# Fitting a helical minibinder to the strands of a HicA toxin

A surface built from β-strands poses a mixed chemical problem. Nonpolar side chains lie beside charged ones and near polar backbone groups, so a partner must cover the greasy patches without stranding a charge or a hydrogen-bonding group away from water. The site in this case, a set of strands and adjoining loops, belonged to a HicA family toxin from a type II toxin-antitoxin system of Bacteroidota.

Target sequence, possibly a single domain of the protein: MFKYTKHSLKKIEALLEAQGYKVRYEKGSFQSGYCIVENRKIAVINRFFDTEGRINTLLEILGTIEVDETQFEDPKQLKFYRDLQRMGAPEDSTEEEPTEETAEP

Starting minibinder, 90 residues: GNNYKKYTPEEMMKGLYDILKHLYDEESPKFLGALVQAYKLIYNEEVQKYFAKAIEEYKNTKDKEKKREIAEEVEEYLDKKYKEEYLKNQ

All structures and binding changes described here were computational predictions, not laboratory measurements.

At the start, the binder's helix 1 placed Met13 and Tyr17 on the target's Val37, and paired Lys14 with the target's Glu38. Helix 2 laid Leu32, Val36 and Tyr39 across the strands, and Glu27, in the loop before it, paired with the target's Arg24. Each mutant was made from the working design, the best found up to that point, and compared with it. All mutations were in the binder.

## Helix 2 and its surroundings

Ser28→Thr with Tyr39→Gln gave a predicted gain and became the working design. Loop position 28 had no steady target contact in either form. In helix 2, Tyr39 had packed on the target's Tyr34, Cys35 and Ile36, whereas Gln39 rested on the first two and hydrogen-bonded to the backbone of Ile36. A flexible amide plausibly suited this backbone better than a ring did, although the pair did not separate the two mutations.

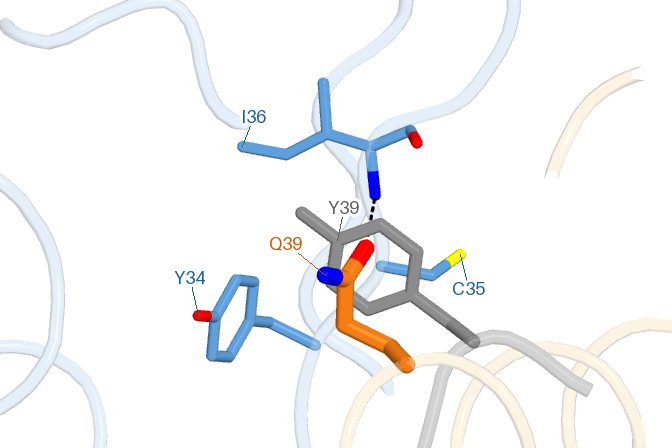
Tyr39→Gln beside the target's Tyr34, Cys35 and Ile36, with the old side chain gray, the new one orange and target residues blue. Dashes in these pictures mark polar contacts in a single prediction; the description keeps to bonds found in a majority of the models.

Predicted affinity fell when Glu27→Asp was combined with Gln39→Tyr. Glu27 had formed salt bridges with the target's Arg24 and Arg40, and Gln39 had supplied its bond to the target backbone. The mutant could not be placed reliably, so the effect of shortening the acid could not be told from that of restoring the ring.

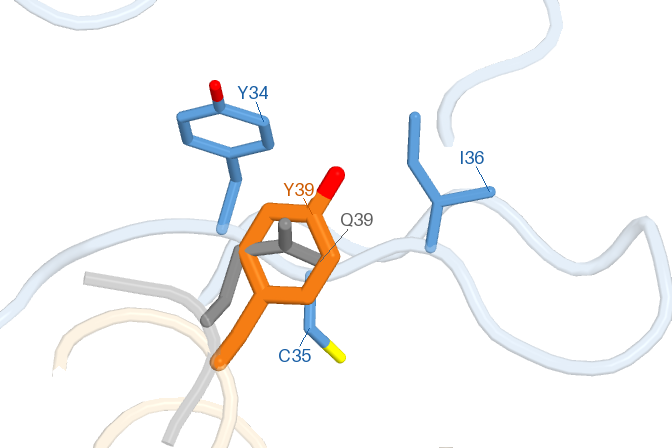
Gln39→Tyr near the target's Tyr34, Cys35 and Ile36.

Lys40→Arg raised predicted affinity and was kept. Lysine at this helix 2 position had hydrogen-bonded to the backbone of the target's Ser32, while arginine bonded to the neighboring Gln31. Its broad guanidinium group may have offered this polar loop more ways to pair. The binder's Glu27 meanwhile lost a backbone hydrogen bond to the target's Arg24.

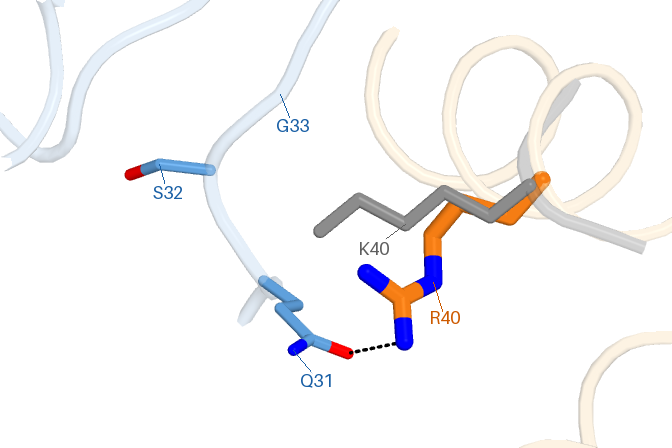
Lys40→Arg beside the target's Gln31, Ser32 and Gly33.

His22→Ala, in helix 1, brought a predicted loss. Neither side chain touched the target steadily, and the binder's Glu27 even regained its backbone bond to the target's Arg24. The contacts did not explain the result.

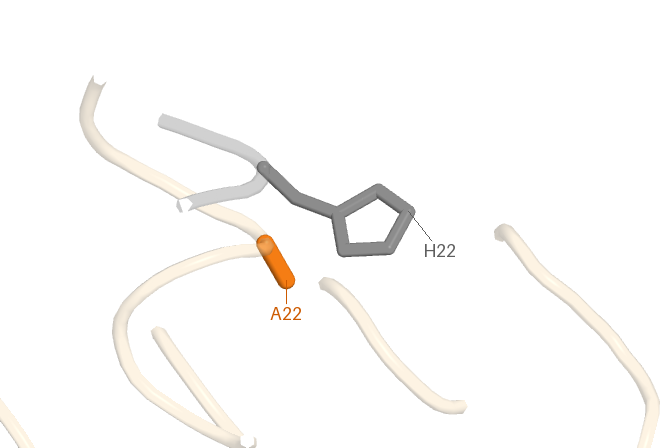
His22→Ala, with no target residue close enough to draw.

Arg40→Glu caused a large predicted loss. The hydrogen bond to the target's Gln31 disappeared, and glutamate only grazed that residue. Lysine and arginine are both long hydrogen-bond donors, so this loop appeared to prefer that chemistry to a shorter acid.

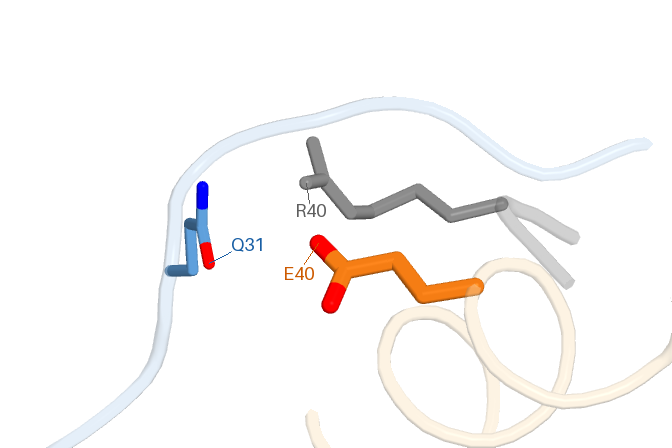
Arg40→Glu near the target's Gln31.

With Gly33→Glu and Gln39→Phe together, predicted affinity fell steeply, and no trustworthy complex emerged. The binder's Gly33 had just brushed the target's Phe30, where a charged side chain might have been awkward. Phenylalanine, for its part, could not reproduce the side-chain hydrogen bond of Gln39. Either change could have been responsible.

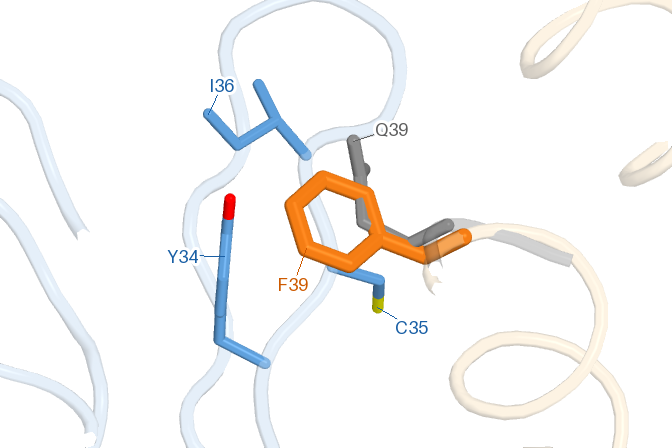
Gln39→Phe, laid onto the earlier design's pose, near the target's Tyr34, Cys35 and Ile36.

Leu32→Phe also produced a large predicted loss. Leucine had packed from helix 2 against the target's Arg24 and Val44, and phenylalanine touched these and Ile42 as well. The ring was nonpolar and reached more of the surface, but its rigid bulk probably fitted the space poorly.

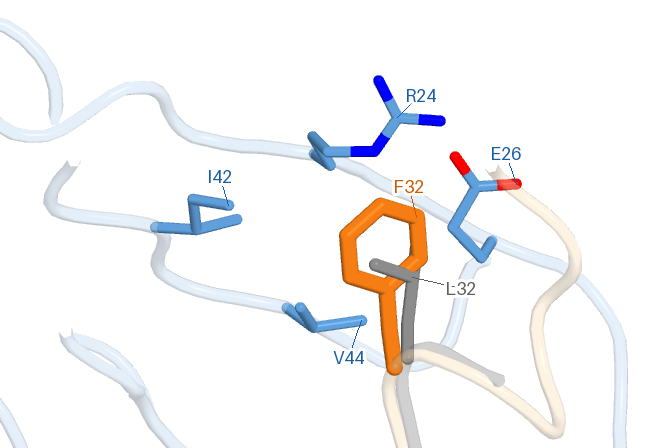
Leu32→Phe among the target's Arg24, Glu26, Ile42 and Val44.

Pro29→Arg with Val36→Trp lowered predicted affinity sharply. Pro29, near the start of helix 2, had rested on the target's Glu26 and Phe30, and Val36 on its Gly33, Tyr34 and Val44. The mutant's position was uncertain. Tryptophan may have been too large where valine had approached a glycine, but losing the proline could also have mattered.

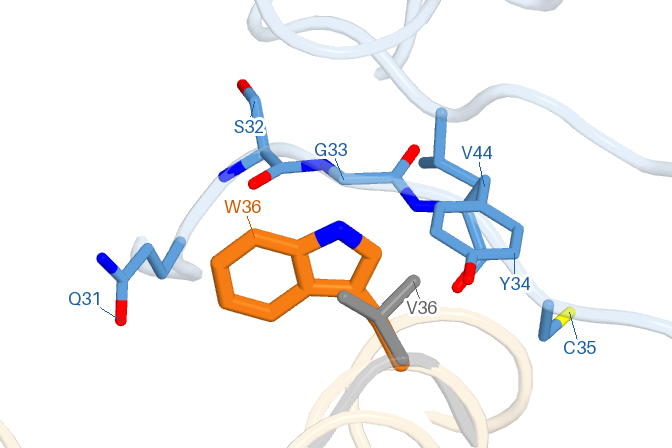
Val36→Trp, superimposed on the earlier design's pose, with target residues including Gly33, Tyr34 and Val44.

## The rim and the strand face

Glu72→Lys with Tyr82→Glu, both in helix 4, left predicted affinity essentially unchanged, and the pair was not adopted. Position 72 stayed clear of the target. Tyr82 had packed on the target's Gln31, whereas glutamate made only glancing contact with Ser29 and Gln31. The ring seemed dispensable, unless the other mutation masked its loss.

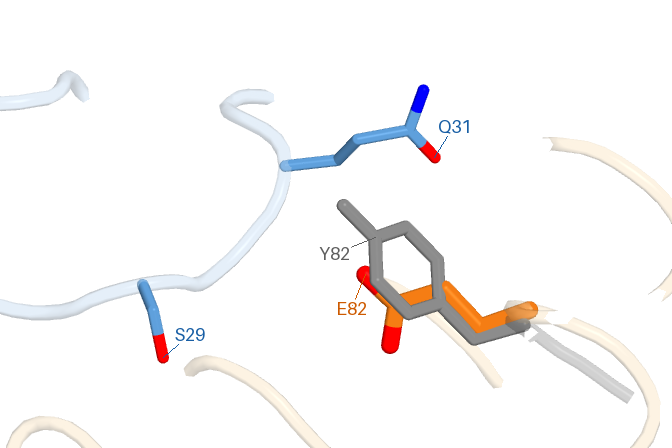
Tyr82→Glu beside the target's Ser29 and Gln31.

Tyr17→Asn with Glu27→Asp likewise made little predicted difference and was set aside. Asn17 still touched the target's Val37 but lacked the tyrosine's hydrogen bond to the target's Arg40. Asp27 kept the salt bridge to the target's Arg24 and added a backbone hydrogen bond to it. The binder's own Glu26 now paired with the target's Arg40, perhaps compensating for the missing tyrosine.

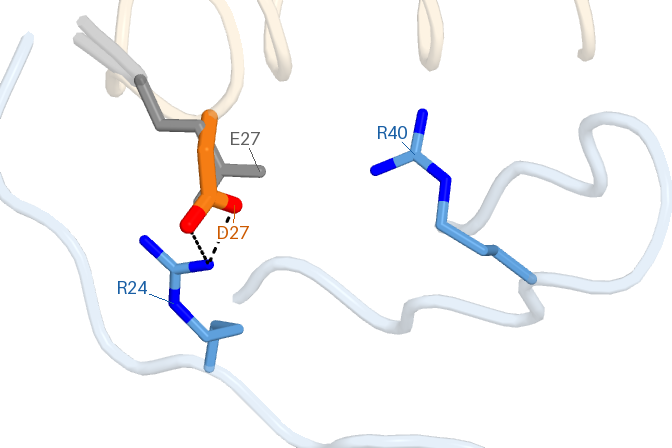
Glu27→Asp near the target's Arg24 and Arg40.

A large predicted loss followed Leu35→Arg with Val36→Met, and the binding arrangement became unreliable. These helix 2 neighbors had covered the target's Cys35 and its Gly33, Tyr34 and Val44, respectively. Burying a charge there would be costly, and methionine might have crowded the valine's space, but neither mutation was tested alone.

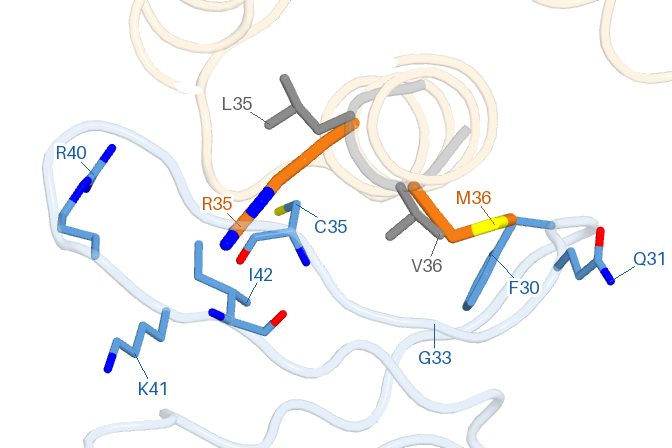
Val36→Met and Leu35→Arg, laid onto the earlier design's pose, with target residues including Gly33, Cys35, Arg40 and Ile42.

Phe31→Leu with Tyr82→Glu yielded a predicted gain, and both entered the working design. Position 31, in helix 2, had no lasting target contact before or after, and Glu82 packed on the target's Gln31 as tyrosine had. Glu82 had brought no gain alongside Lys72, which hinted that Leu31 helped through the binder's own packing, though no mutant isolated it.

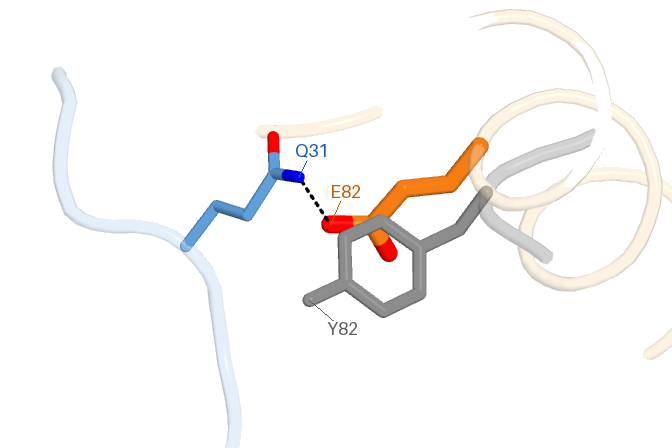
Tyr82→Glu against the target's Gln31.

Predicted affinity dropped far with Leu35→Val and Glu82→His. Val35 still touched the target's Cys35 and Val37, and His82 its Gln31. Elsewhere the binder's Lys14 lost its packing and salt bridge with the target's Glu38, while Gln39 gained a bond to the backbone of the target's Tyr34. These and other shifts suggested that the binder had settled differently, possibly around the shorter valine, although histidine could not be excluded as the cause.

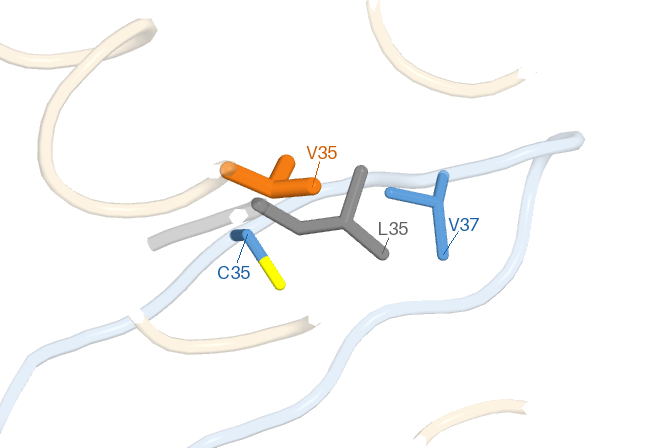
Leu35→Val against the target's Cys35 and Val37.

Leu32→Asp led to a large predicted loss and left no dependable model of the complex. Leucine had packed on the target's Arg24, Glu26 and Val44. Although an arginine was near, aspartate would also have faced an acid and a nonpolar side chain. Together with the phenylalanine mutant, this suggested a place selective for both shape and nonpolar character.

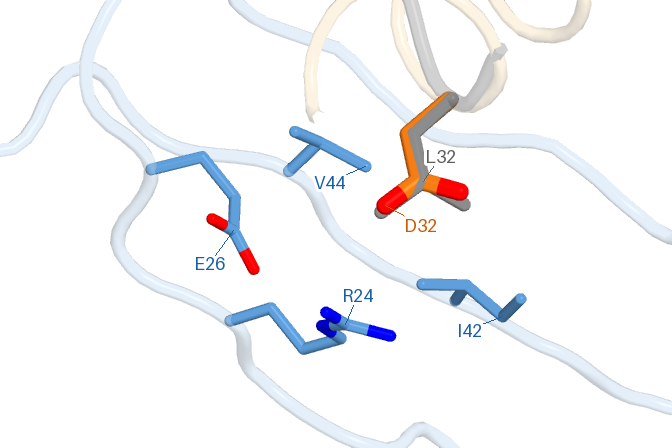
Leu32→Asp, superimposed on the earlier design's pose, among the target's Arg24, Glu26, Ile42 and Val44.

Tyr17→Ile cut predicted affinity severely, again without a well-defined complex. Tyrosine had packed from helix 1 on the target's Val37 and Glu38 and hydrogen-bonded to the target's Arg40. Since asparagine had been tolerated alongside Asp27, the ring itself did not seem essential. A β-branched, wholly nonpolar side chain may have been ill suited to this partly charged setting.

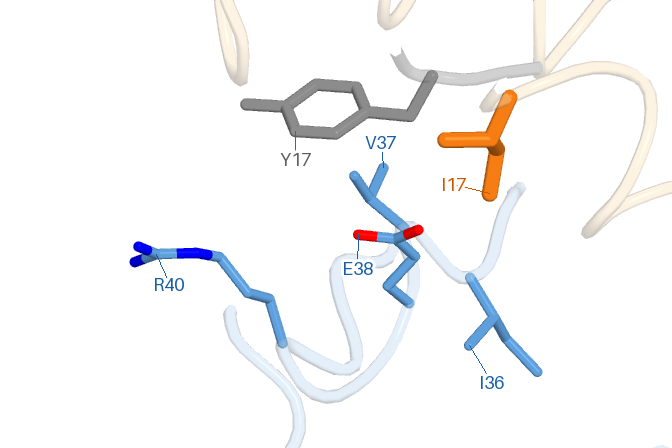
Tyr17→Ile near the target's Ile36, Val37, Glu38 and Arg40.

Gln39→Tyr, this time alone, gave a large predicted loss. Tyrosine packed on the target's Tyr34, Cys35 and Ile36, but the hydrogen bond to the Ile36 backbone was gone. The binder also lost the Lys14 salt bridge to the target's Glu38 and the Leu35 contact with the target's Cys35. This mutant isolated the preference for glutamine and suggested that the ring both left a backbone group unpaired and disturbed nearby contacts.

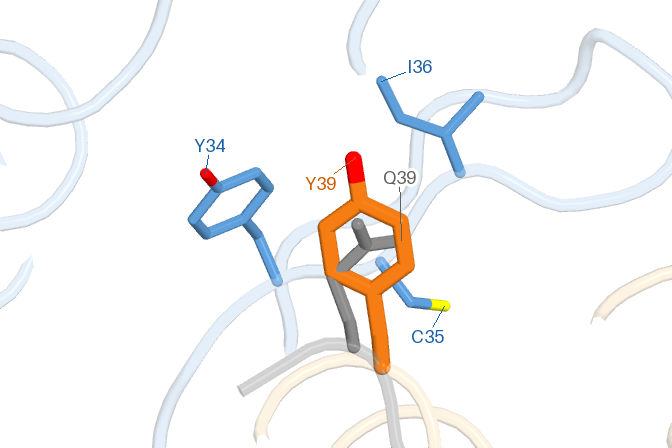
Gln39→Tyr against the target's Tyr34, Cys35 and Ile36.

## Positions outside the contact surface

Predicted affinity rose with Glu75→Lys, which was carried forward. Neither residue at this helix 4 position contacted the target steadily. The binder's Glu27 recovered its backbone bond to the target's Arg24, and Leu32 lost contact with the target's Glu26. That same bond had also appeared in losing mutants, so it was no clear explanation, and any effect of the charge reversal was presumably indirect.

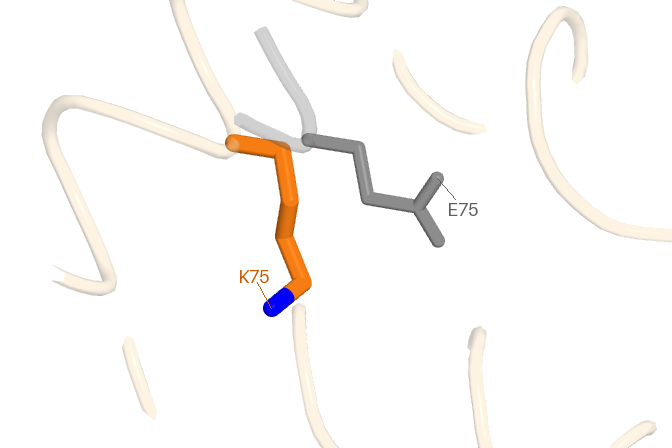
Glu75→Lys, with no target residue near enough to show.

Ile70→Leu was about neutral for predicted affinity and was not retained. The exchange preserved size and nonpolar character at a helix 4 position that did not engage the target.

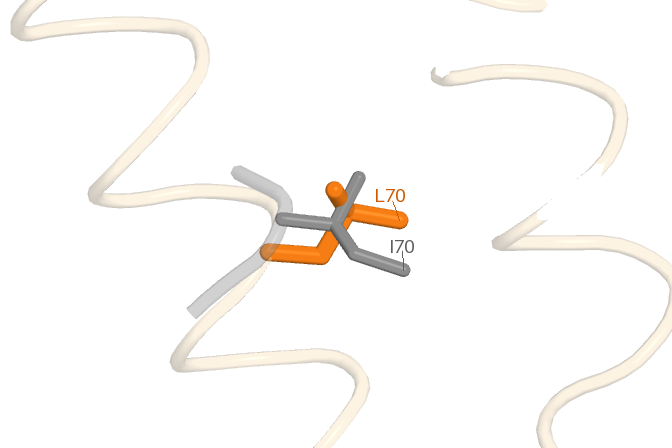
Ile70→Leu, with no target residue within drawing range.

Thr8→Ser with Ile42→Tyr resulted in a large predicted loss. Neither the loop position nor the helix 2 position touched the target steadily, before or after. Other contacts even appeared, including a bond from the binder's Arg40 to the target's Gln31. The bulkier tyrosine may have disturbed the binder's fold, but the interface itself offered no explanation.

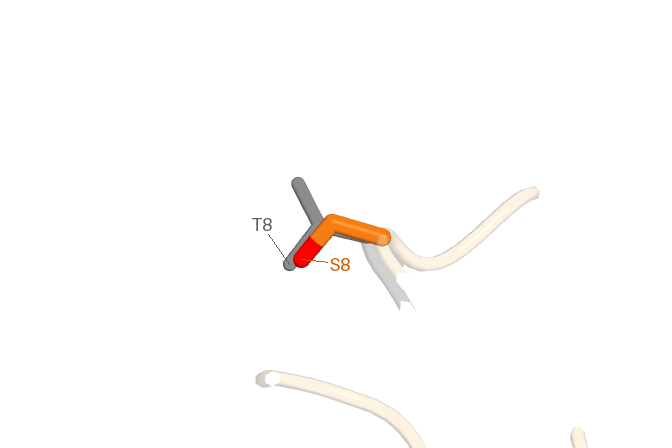
Thr8→Ser, with no target residue close enough to appear.

## The interface as a whole

The best design was the working design that followed Glu75→Lys. It carried Ser28→Thr, Phe31→Leu, Tyr39→Gln, Lys40→Arg, Glu75→Lys and Tyr82→Glu, and it showed a large predicted gain over the start, with a confidently modelled interface.

Final sequence: GNNYKKYTPEEMMKGLYDILKHLYDEETPKLLGALVQAQRLIYNEEVQKYFAKAIEEYKNTKDKEKKREIAEEVKEYLDKKEKEEYLKNQ

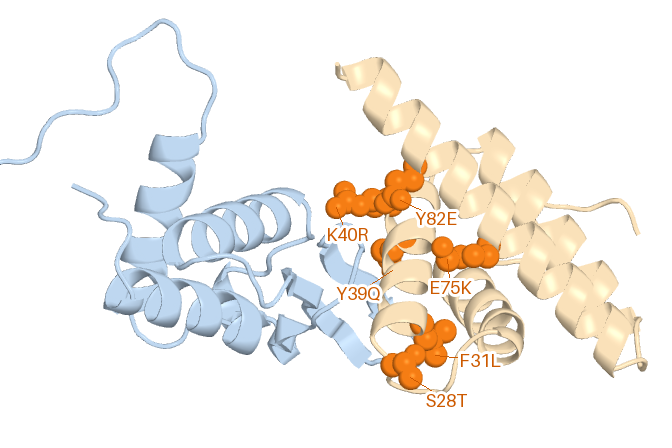
The whole final complex, with the target pale blue, the binder pale orange and the side chains that differ from the start as orange spheres.

The predictions favored a center of modestly sized aliphatic side chains on helix 2: Leu32 on the target's Arg24 and Val44, Leu35 on its Cys35 and Val37, and Val36 on its Gly33, Tyr34 and Val44. Aromatic or acidic replacements at position 32 were strongly disfavored. Changes at positions 35 and 36 also fared badly, though they were only tested in pairs.

Beside this center, the predictions favored polar side chains able to reach the target's backbone. Position 39 was best served by glutamine bonded to the target's Ile36, rather than by an aromatic ring. Position 40 preferred a long basic donor, especially arginine, which in the final model packed on the target's Gln31 and bonded to its Ser32 backbone; glutamate there was one to avoid.

Around the rim, the favored design kept Met13 on the target's Val37, Lys14 paired with its Glu38, and Glu27 and Pro29 against its Arg24 and Glu26, respectively. Position 17 accepted tyrosine, or asparagine in one combination, but not isoleucine. The binder's Asp18 remained close to the target's like-charged Glu38, a possible repulsion that went untested. Throughout, the predictions rewarded fit and matched polarity more than added contact, and they remained sensitive to residues that never steadily touched the target.